User: My target is the CRISPR-associated exonuclease Cas4 from Archaeoglobi: MVMIDVSDVSQYLYCPRKIYFMKVMGLRILKPKMQMGKDIHEKIYSKLRRRKKIWRNNAEVLENVYLESERYGIRGFVDALIKYGEEIIPVDVKYTRFDDIFYNWKMQLVAYAVLVEENFKCVVKRVLVYLTETKEWKEIRIFPEDKKALKRIISKIEEIIAEEKCPRVVKSKKCGYCEVSKICH

My starting minibinder is: MAELAARIVDEGEELVRNGMTPVEAANRVDKELARNGFTDEQIEGLAVLIMLILMLVQQEVRNQ

Backbone model:
């Protein structure tokens, strides 16, 4: 079974031709990995460690967590998970100047939520998003209807990959920001 | 800069103790780090950890 990357959900919603070029034609778009200052991190982490010791809790941050879902046919890295009591909260980091969450981003967050639910056998009711450019946190609620929408999107992505046909699209203002625009139209 | 970051997080903890939500406090802490010369990469690397700390502070206040 061909597994779809979680990022494919957002790329499909941006433009279906991105799936064709990236998955059918084998184009890859590389994203840089972030680095963290160890001394600063340790200083702040000691605050958490002390609180865990005093309150005897198992709260933790997990980073760069790889998860798969055979049920949904998706896979991906979740930027972080916050373990907080009985709750596990997926965290996504977005590099954008926009101060709001677009639908393609929300559906990617839903994908992370179902990945976590299936792998940790829990219910994910919310996801946190950090917008690095504006330094804003957003809390996004996850509802059952969102999961139905995700399944439909996944099916459409699977169709593009299986048919190996370039989908029909209308050129739009988003094409100016698209990394495959030079070969698309 | 480690000591400065810790002091800025302490300020965020106090805001939560005084009733601010962890999200609101985290937004303030992250921006204050930027004002004090921390890079976007440094702030991003701390942001999730800071959020968890602030959530725990809120929980501690509610349990007292």
């Amino acid at each position: 079974m061909v597994m779809i990357d979680v990022s494919d959900v957002s790329q499909y919603l941006y433009c279906p031709r991105k799936i064709y070029f990236m998955k059918v034609m084998g184009l890859r778009i590389l994203k840089p990995k972030m680095q963290m200052g160890k001394d600063i991190h340790e200083k702040i982490y000691s605050k958490l460690r002390r609180r865990k010791k005093i309150w005897r809790n198992n709260a933790e941050v997990l980073e760069n967590v790889y998860l798969e879902s055979e049920r949904y046919g998706i896979r991906g890295f979740v930027d972080a998970l916050i373990k907080y009591g009985e709750e596990i909260i997926p965290v996504d980091v977005k590099y954008t100047r926009f101060d709001d969450i677009f639908y393609n981003w929300k559906m990617q967050l839903v994908a992370y939520a179902v990945l976590v639910e299936e792998n940790f056998k829990c219910v994910v009711k919310r996801v946190l998003v950090y917008l690095t450019e504006t330094k804003e946190w957003k809390e996004i609620r996850i509802f059952p209807e969102d999961k139905k929408a995700l399944k439909r999107i996944i099916s459409k992505i699977e169709e593009i990959i299986a048919e190996e046909k370039c989908p029909r699209v209308v050129k739009s203002k988003k094409c100016g920001y698209c990394e495959v625009s030079k070969i698309c139209h | 800069m480690a000591e400065l970051a810790a002091r800025i997080v302490d300020e965020g903890e106090e805001l939560v103790r005084n009733g601010m939500t962890p999200v609101e406090a985290a937004n303030r802490v992250d921006k204050e780090l930027a004002r004090n010369g921390f890079t976007d990469e440094q702030i991003e690397g701390l942001a999730v950890l800071i959020m968890l700390i602030l959530m725990l502070v809120q929980q501690e206040v509610r349990n007292q």

Where do they meet?

Model: The binder's third helix lies between a target helix bearing Ile44 and Leu48 and strands bearing Val61, Ile82 and Trp137. Its first helix faces the target's Lys43, Lys47 and Arg51, and its second meets target residues Lys135 to Trp137. All structures and binding outcomes here are computed predictions, not measurements.

User: With binder Ala6 to Glu, is binding tightened or loosened?

Model: Seemingly neither, in the prediction. This first-helix position keeps touching target Lys43 and gains salt bridges to it and Arg50. Binder Glu3 loses its bridge to that lysine, perhaps cancelling the gain. The starting design remains the reference.

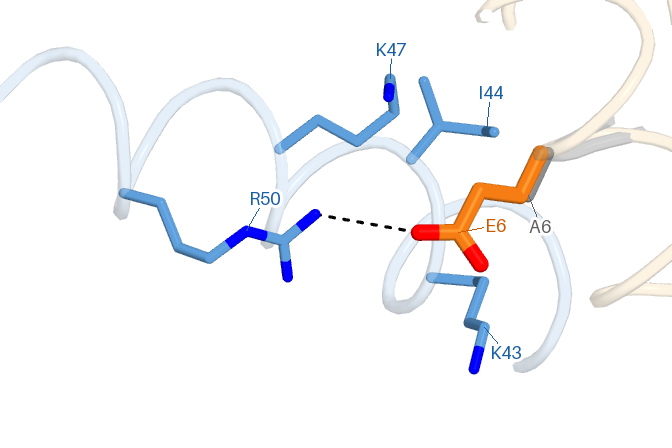
Ala6 to Glu, with the old side chain gray, the new one orange, and target residues including Lys43 and Arg50 blue. Here and below, any dashes link polar atoms that lie close in one sampled model; the description keeps to bonds found in a majority of the models.

User: Would Lys31 to Glu with Ile53 to Gln make the binder better?

Model: Probably not; it looks worse. In the second helix, position 31 loses its salt bridge to target Glu136. In the third, position 53 trades packing against target Lys47 and Leu48 for hydrogen bonds to the Leu48 backbone and Arg51. The binder also shifts, further obscuring the cause.

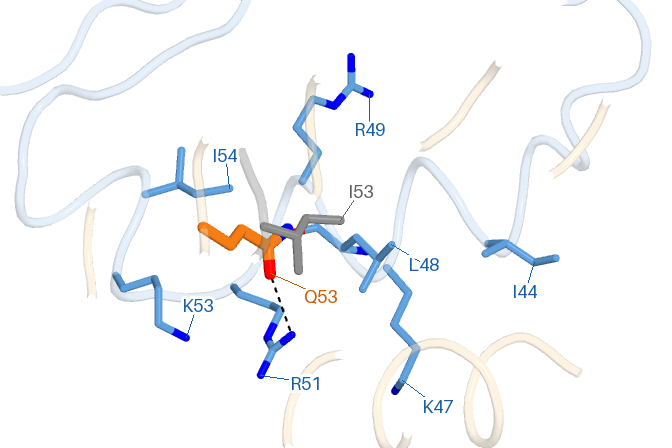
Ile53 to Gln near target Lys47, Leu48 and Arg51.

User: Does the mutant with Glu3 to Gln and Ala5 to Val outperform the reference?

Model: No, it is predicted to underperform. In the first helix, Val5 settles against target Ile44, but neutral Gln3 gives up the salt bridge to target Lys43. That loss may outweigh the added packing.

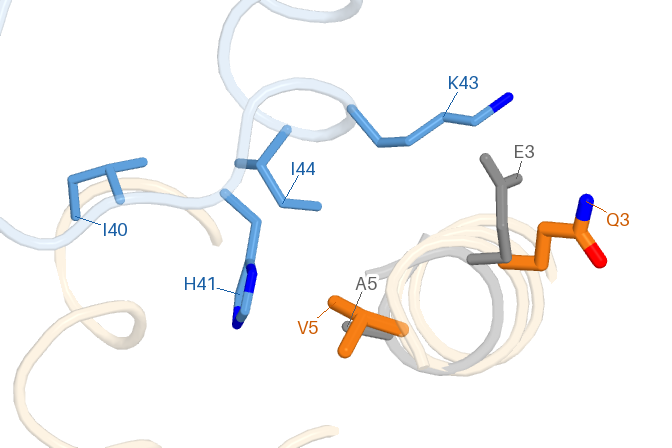
Glu3 to Gln and Ala5 to Val beside target Lys43 and Ile44.

User: With Asp30 to Thr and Met55 to Leu, is binding tightened or loosened?

Model: Tightened, by the look of the model, and this mutant becomes the reference. In the second helix, Asp30 hydrogen-bonds to target Trp137, whereas Thr30 bonds to the backbone of target Lys135. In the third, Leu55 keeps methionine's packing against target Ile82 and Tyr84 but loses a backbone hydrogen bond. Removing a charge beside aromatic rings may help, though neither edit is tested alone.

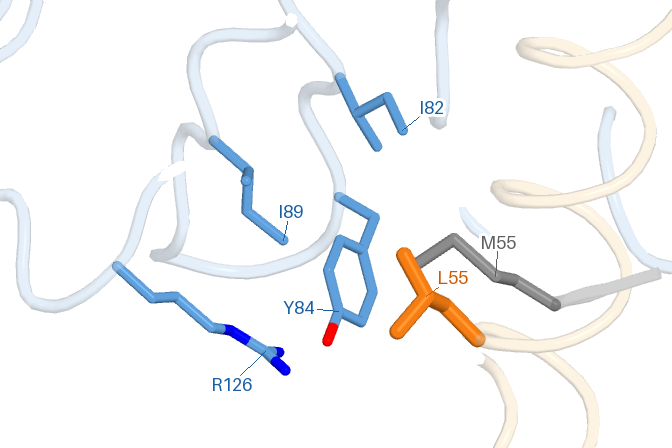
Met55 to Leu beside target Ile82 and Tyr84.

User: Would Val9 to Ala with Gln42 to Arg improve it?

Model: Probably not; it looks unchanged. The smaller Ala9 only grazes target Leu48, where valine rests firmly. In the third helix, Arg42 touches target Ile40 and His41 but loses a backbone hydrogen bond with the latter. Neither edit is kept.

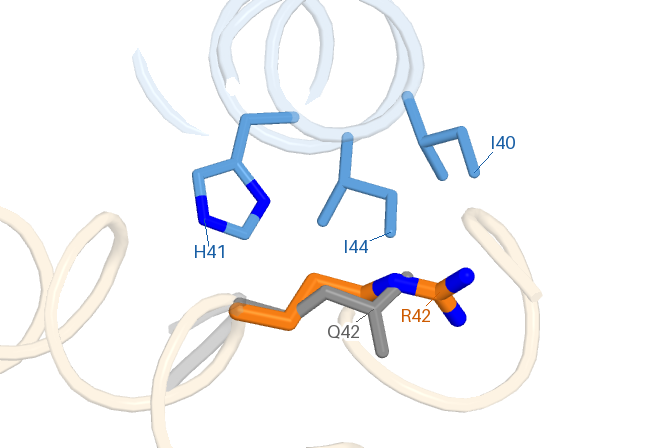
Gln42 to Arg near target Ile40 and His41.

User: Does Asp40 to Leu with Ala47 to Gly beat the reference?

Model: No, predicted binding is far worse. Leu40 still touches target Lys135 but cannot form aspartate's salt bridge. Gly47 lacks the methyl group that nestles against target Tyr130 and Trp137, and glycine may also destabilize the third helix. Either edit could be responsible.

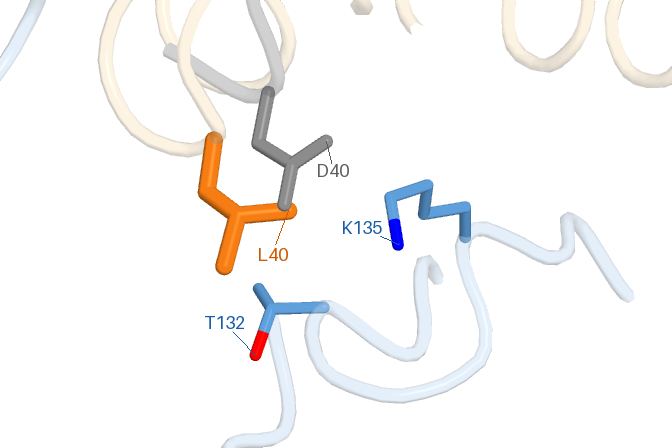
Asp40 to Leu beside target Thr132 and Lys135.

User: Does Ala26 to Met tighten or loosen binding?

Model: It loosens it greatly, according to the prediction. Both side chains reach from the second helix to target Trp137, but binder Ala47 now loses contact with target Tyr130. The extra bulk plausibly disturbs the fit against these rings.

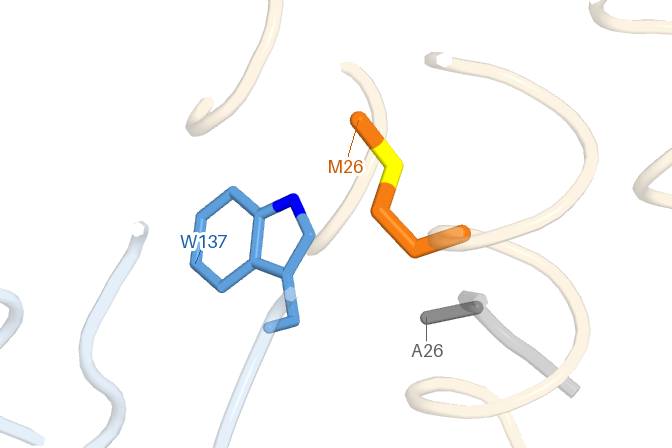
Ala26 to Met next to target Trp137.

User: Would Lys31 to Gln make the binder better?

Model: Probably not; predicted binding holds level. The salt bridge to target Glu136 gives way to hydrogen bonds with the target backbone at Thr134 and Lys135. These may compensate, whereas the earlier Glu31 finds no lasting partner. The reference keeps lysine.

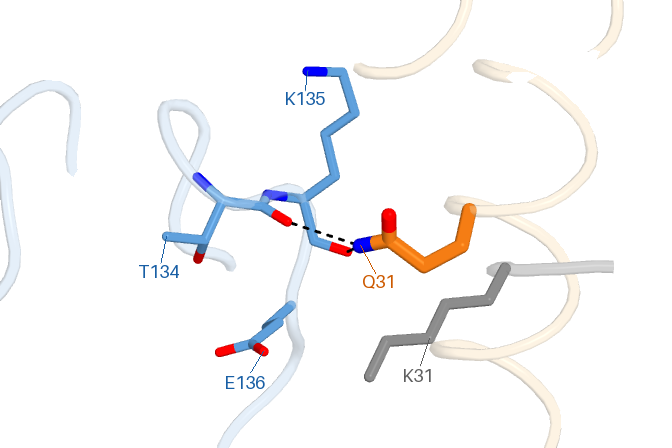
Lys31 to Gln with target Thr134, Lys135 and Glu136.

User: Does the Leu49 to Phe mutant outperform the reference?

Model: No, they are expected to perform alike. Midway along the third helix, the ring retains leucine's contacts with target Tyr45 and Leu48 and adds target Arg49 and Ile54. There seems to be room for it but no reward, so leucine stays.

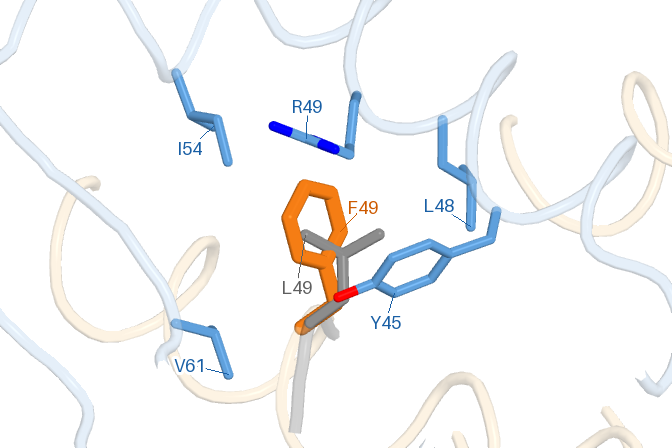
Leu49 to Phe among target Tyr45, Leu48, Arg49 and Ile54.

User: With Ala5 to Val and Ala26 to Leu, is binding tightened or loosened?

Model: Loosened, the model suggests. Val5 again meets target Ile44, and Leu26 stays against target Trp137. However, binder Thr30 switches its hydrogen bond from the target's Lys135 backbone to Trp137, and binder Lys31 loses its salt bridge. Crowding at position 26 would fit the methionine result, although Val5 may contribute.

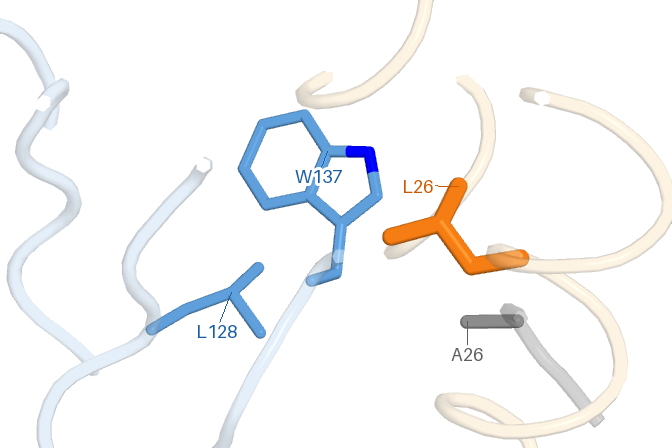
Ala26 to Leu near target Leu128 and Trp137.

User: Would Glu41 to Trp with Ile43 to Met help?

Model: Probably not; it looks worse. Early in the third helix, Trp41 leans on target Met34, where glutamate hardly engages the target, and Met43 keeps isoleucine's contact with target Lys135. Binder Leu49 parts from target Leu48, but the contacts offer no clear explanation.

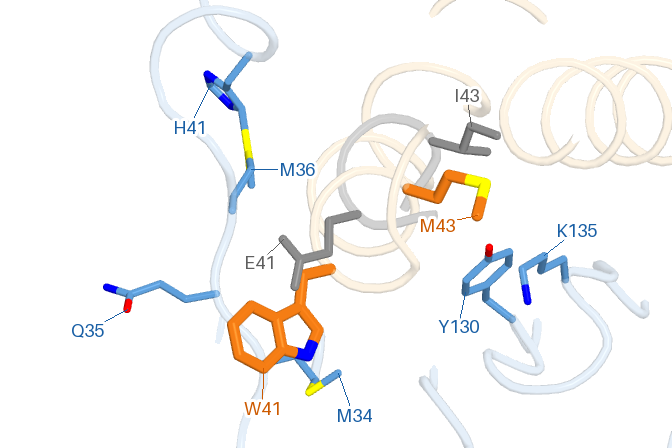
Glu41 to Trp and Ile43 to Met near target Met34 and Lys135.

User: Does Glu41 to Ala with Ala47 to Phe outperform the reference?

Model: No, it is computed to underperform. Position 41 remains peripheral. Phe47 keeps alanine's aromatic neighbours and reaches target Met34 and Val93, while binder Glu44 loses its hydrogen bond and packing with target Tyr95. The ring may be displacing that glutamate.

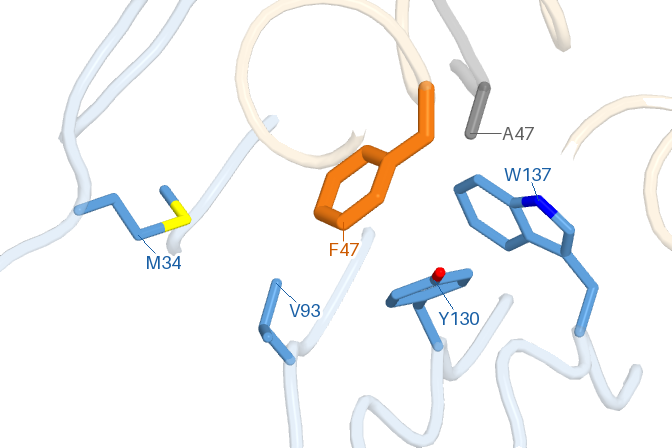
Ala47 to Phe among target Met34, Val93, Tyr130 and Trp137.

User: Do Asp10 to Glu and Arg17 to Lys tighten or loosen binding?

Model: Seemingly neither, as modelled. Both first-helix edits preserve charge: position 10 still pairs with target Arg51, and position 17 still has no stable contact. The reference stands.

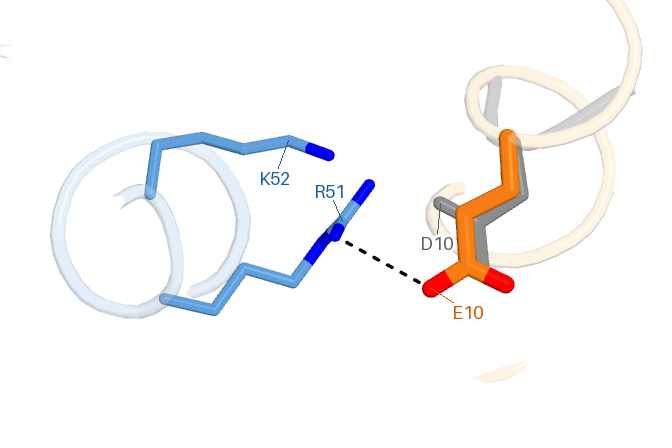
Asp10 to Glu beside target Arg51 and Lys52.

User: Would Val9 to Thr with Leu52 to Ala make the binder better?

Model: Probably not; it looks unchanged, and neither is kept. Position 9 moves from target Leu48 to target Lys52. In the third helix, Leu52 spans target Ala59, Glu60, Val61, Ile82 and Tyr84, while alanine reaches only Ile82. The contacts do not explain why that loss is tolerated.

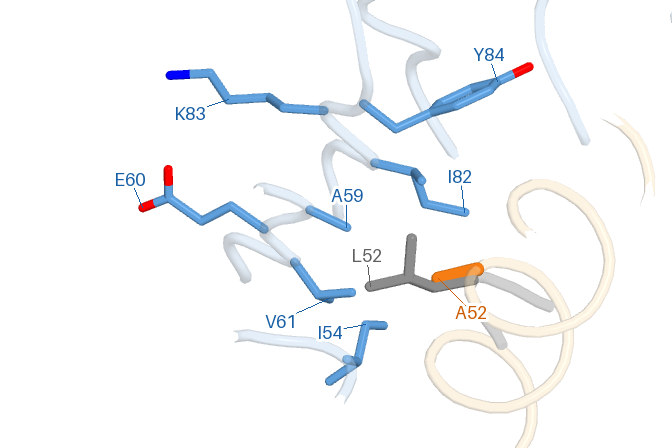
Leu52 to Ala near target Val61, Ile82 and Tyr84.

User: Does the Asn27 to Thr mutant outperform the reference?

Model: Yes, it is predicted to, and it becomes the reference. Like asparagine, this second-helix threonine touches target Glu136 and hydrogen-bonds to the Trp137 backbone. Nearby, binder Val23 and Thr30 gain packing against target Lys138 and Lys135, respectively. The compact side chain may seat the helix more snugly along the strand.

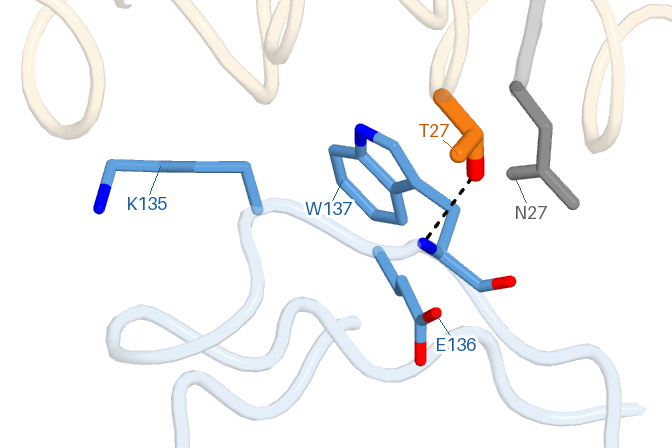
Asn27 to Thr alongside target Lys135, Glu136 and Trp137.

User: Which design comes out best overall?

Model: The one carrying Asn27 to Thr, Asp30 to Thr and Met55 to Leu: MAELAARIVDEGEELVRNGMTPVEAATRVTKELARNGFTDEQIEGLAVLIMLILLLVQQEVRNQ

It is predicted to bind far better than the start, with a confidently modelled interface.

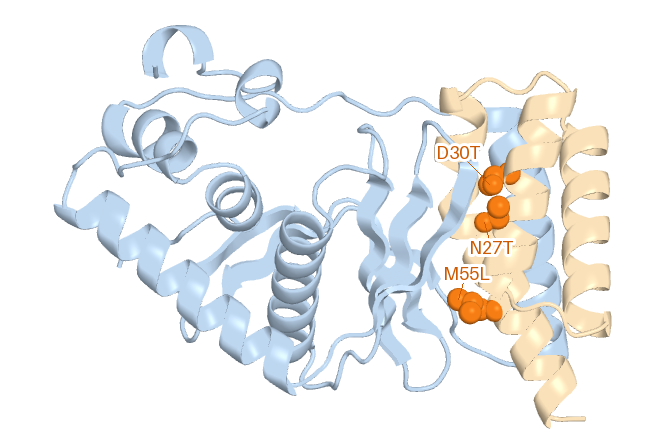
The final complex, with the target pale blue, the binder pale orange and the side chains changed from the start as orange spheres.

User: What does this target want from a binder?

Model: The predictions favor a hydrophobic face on the binder's third helix, with Leu46 and Leu49 against the target helix and Val48, Met51 and Leu55 around target Ile82. On the second helix, they favor compact, neutral side chains that hydrogen-bond to the target backbone: Thr27, supported by a single edit, and Thr30, supported only together with Leu55.

Acidic binder residues border this core. Glu3, Asp10, Glu13 and Glu60 face the target's basic helix, Asp40 pairs with target Lys135, and Glu44 bonds to target Tyr95. Binder positions 9, 49 and 52 tolerate some change in size.

The predictions also favor alanine at binder positions 26 and 47, against target Trp137. Bulk at 26 is the clearest thing to avoid. Paired edits argue, less certainly, against glycine or phenylalanine at 47, valine at 5, and removing the charge at 3 or 40.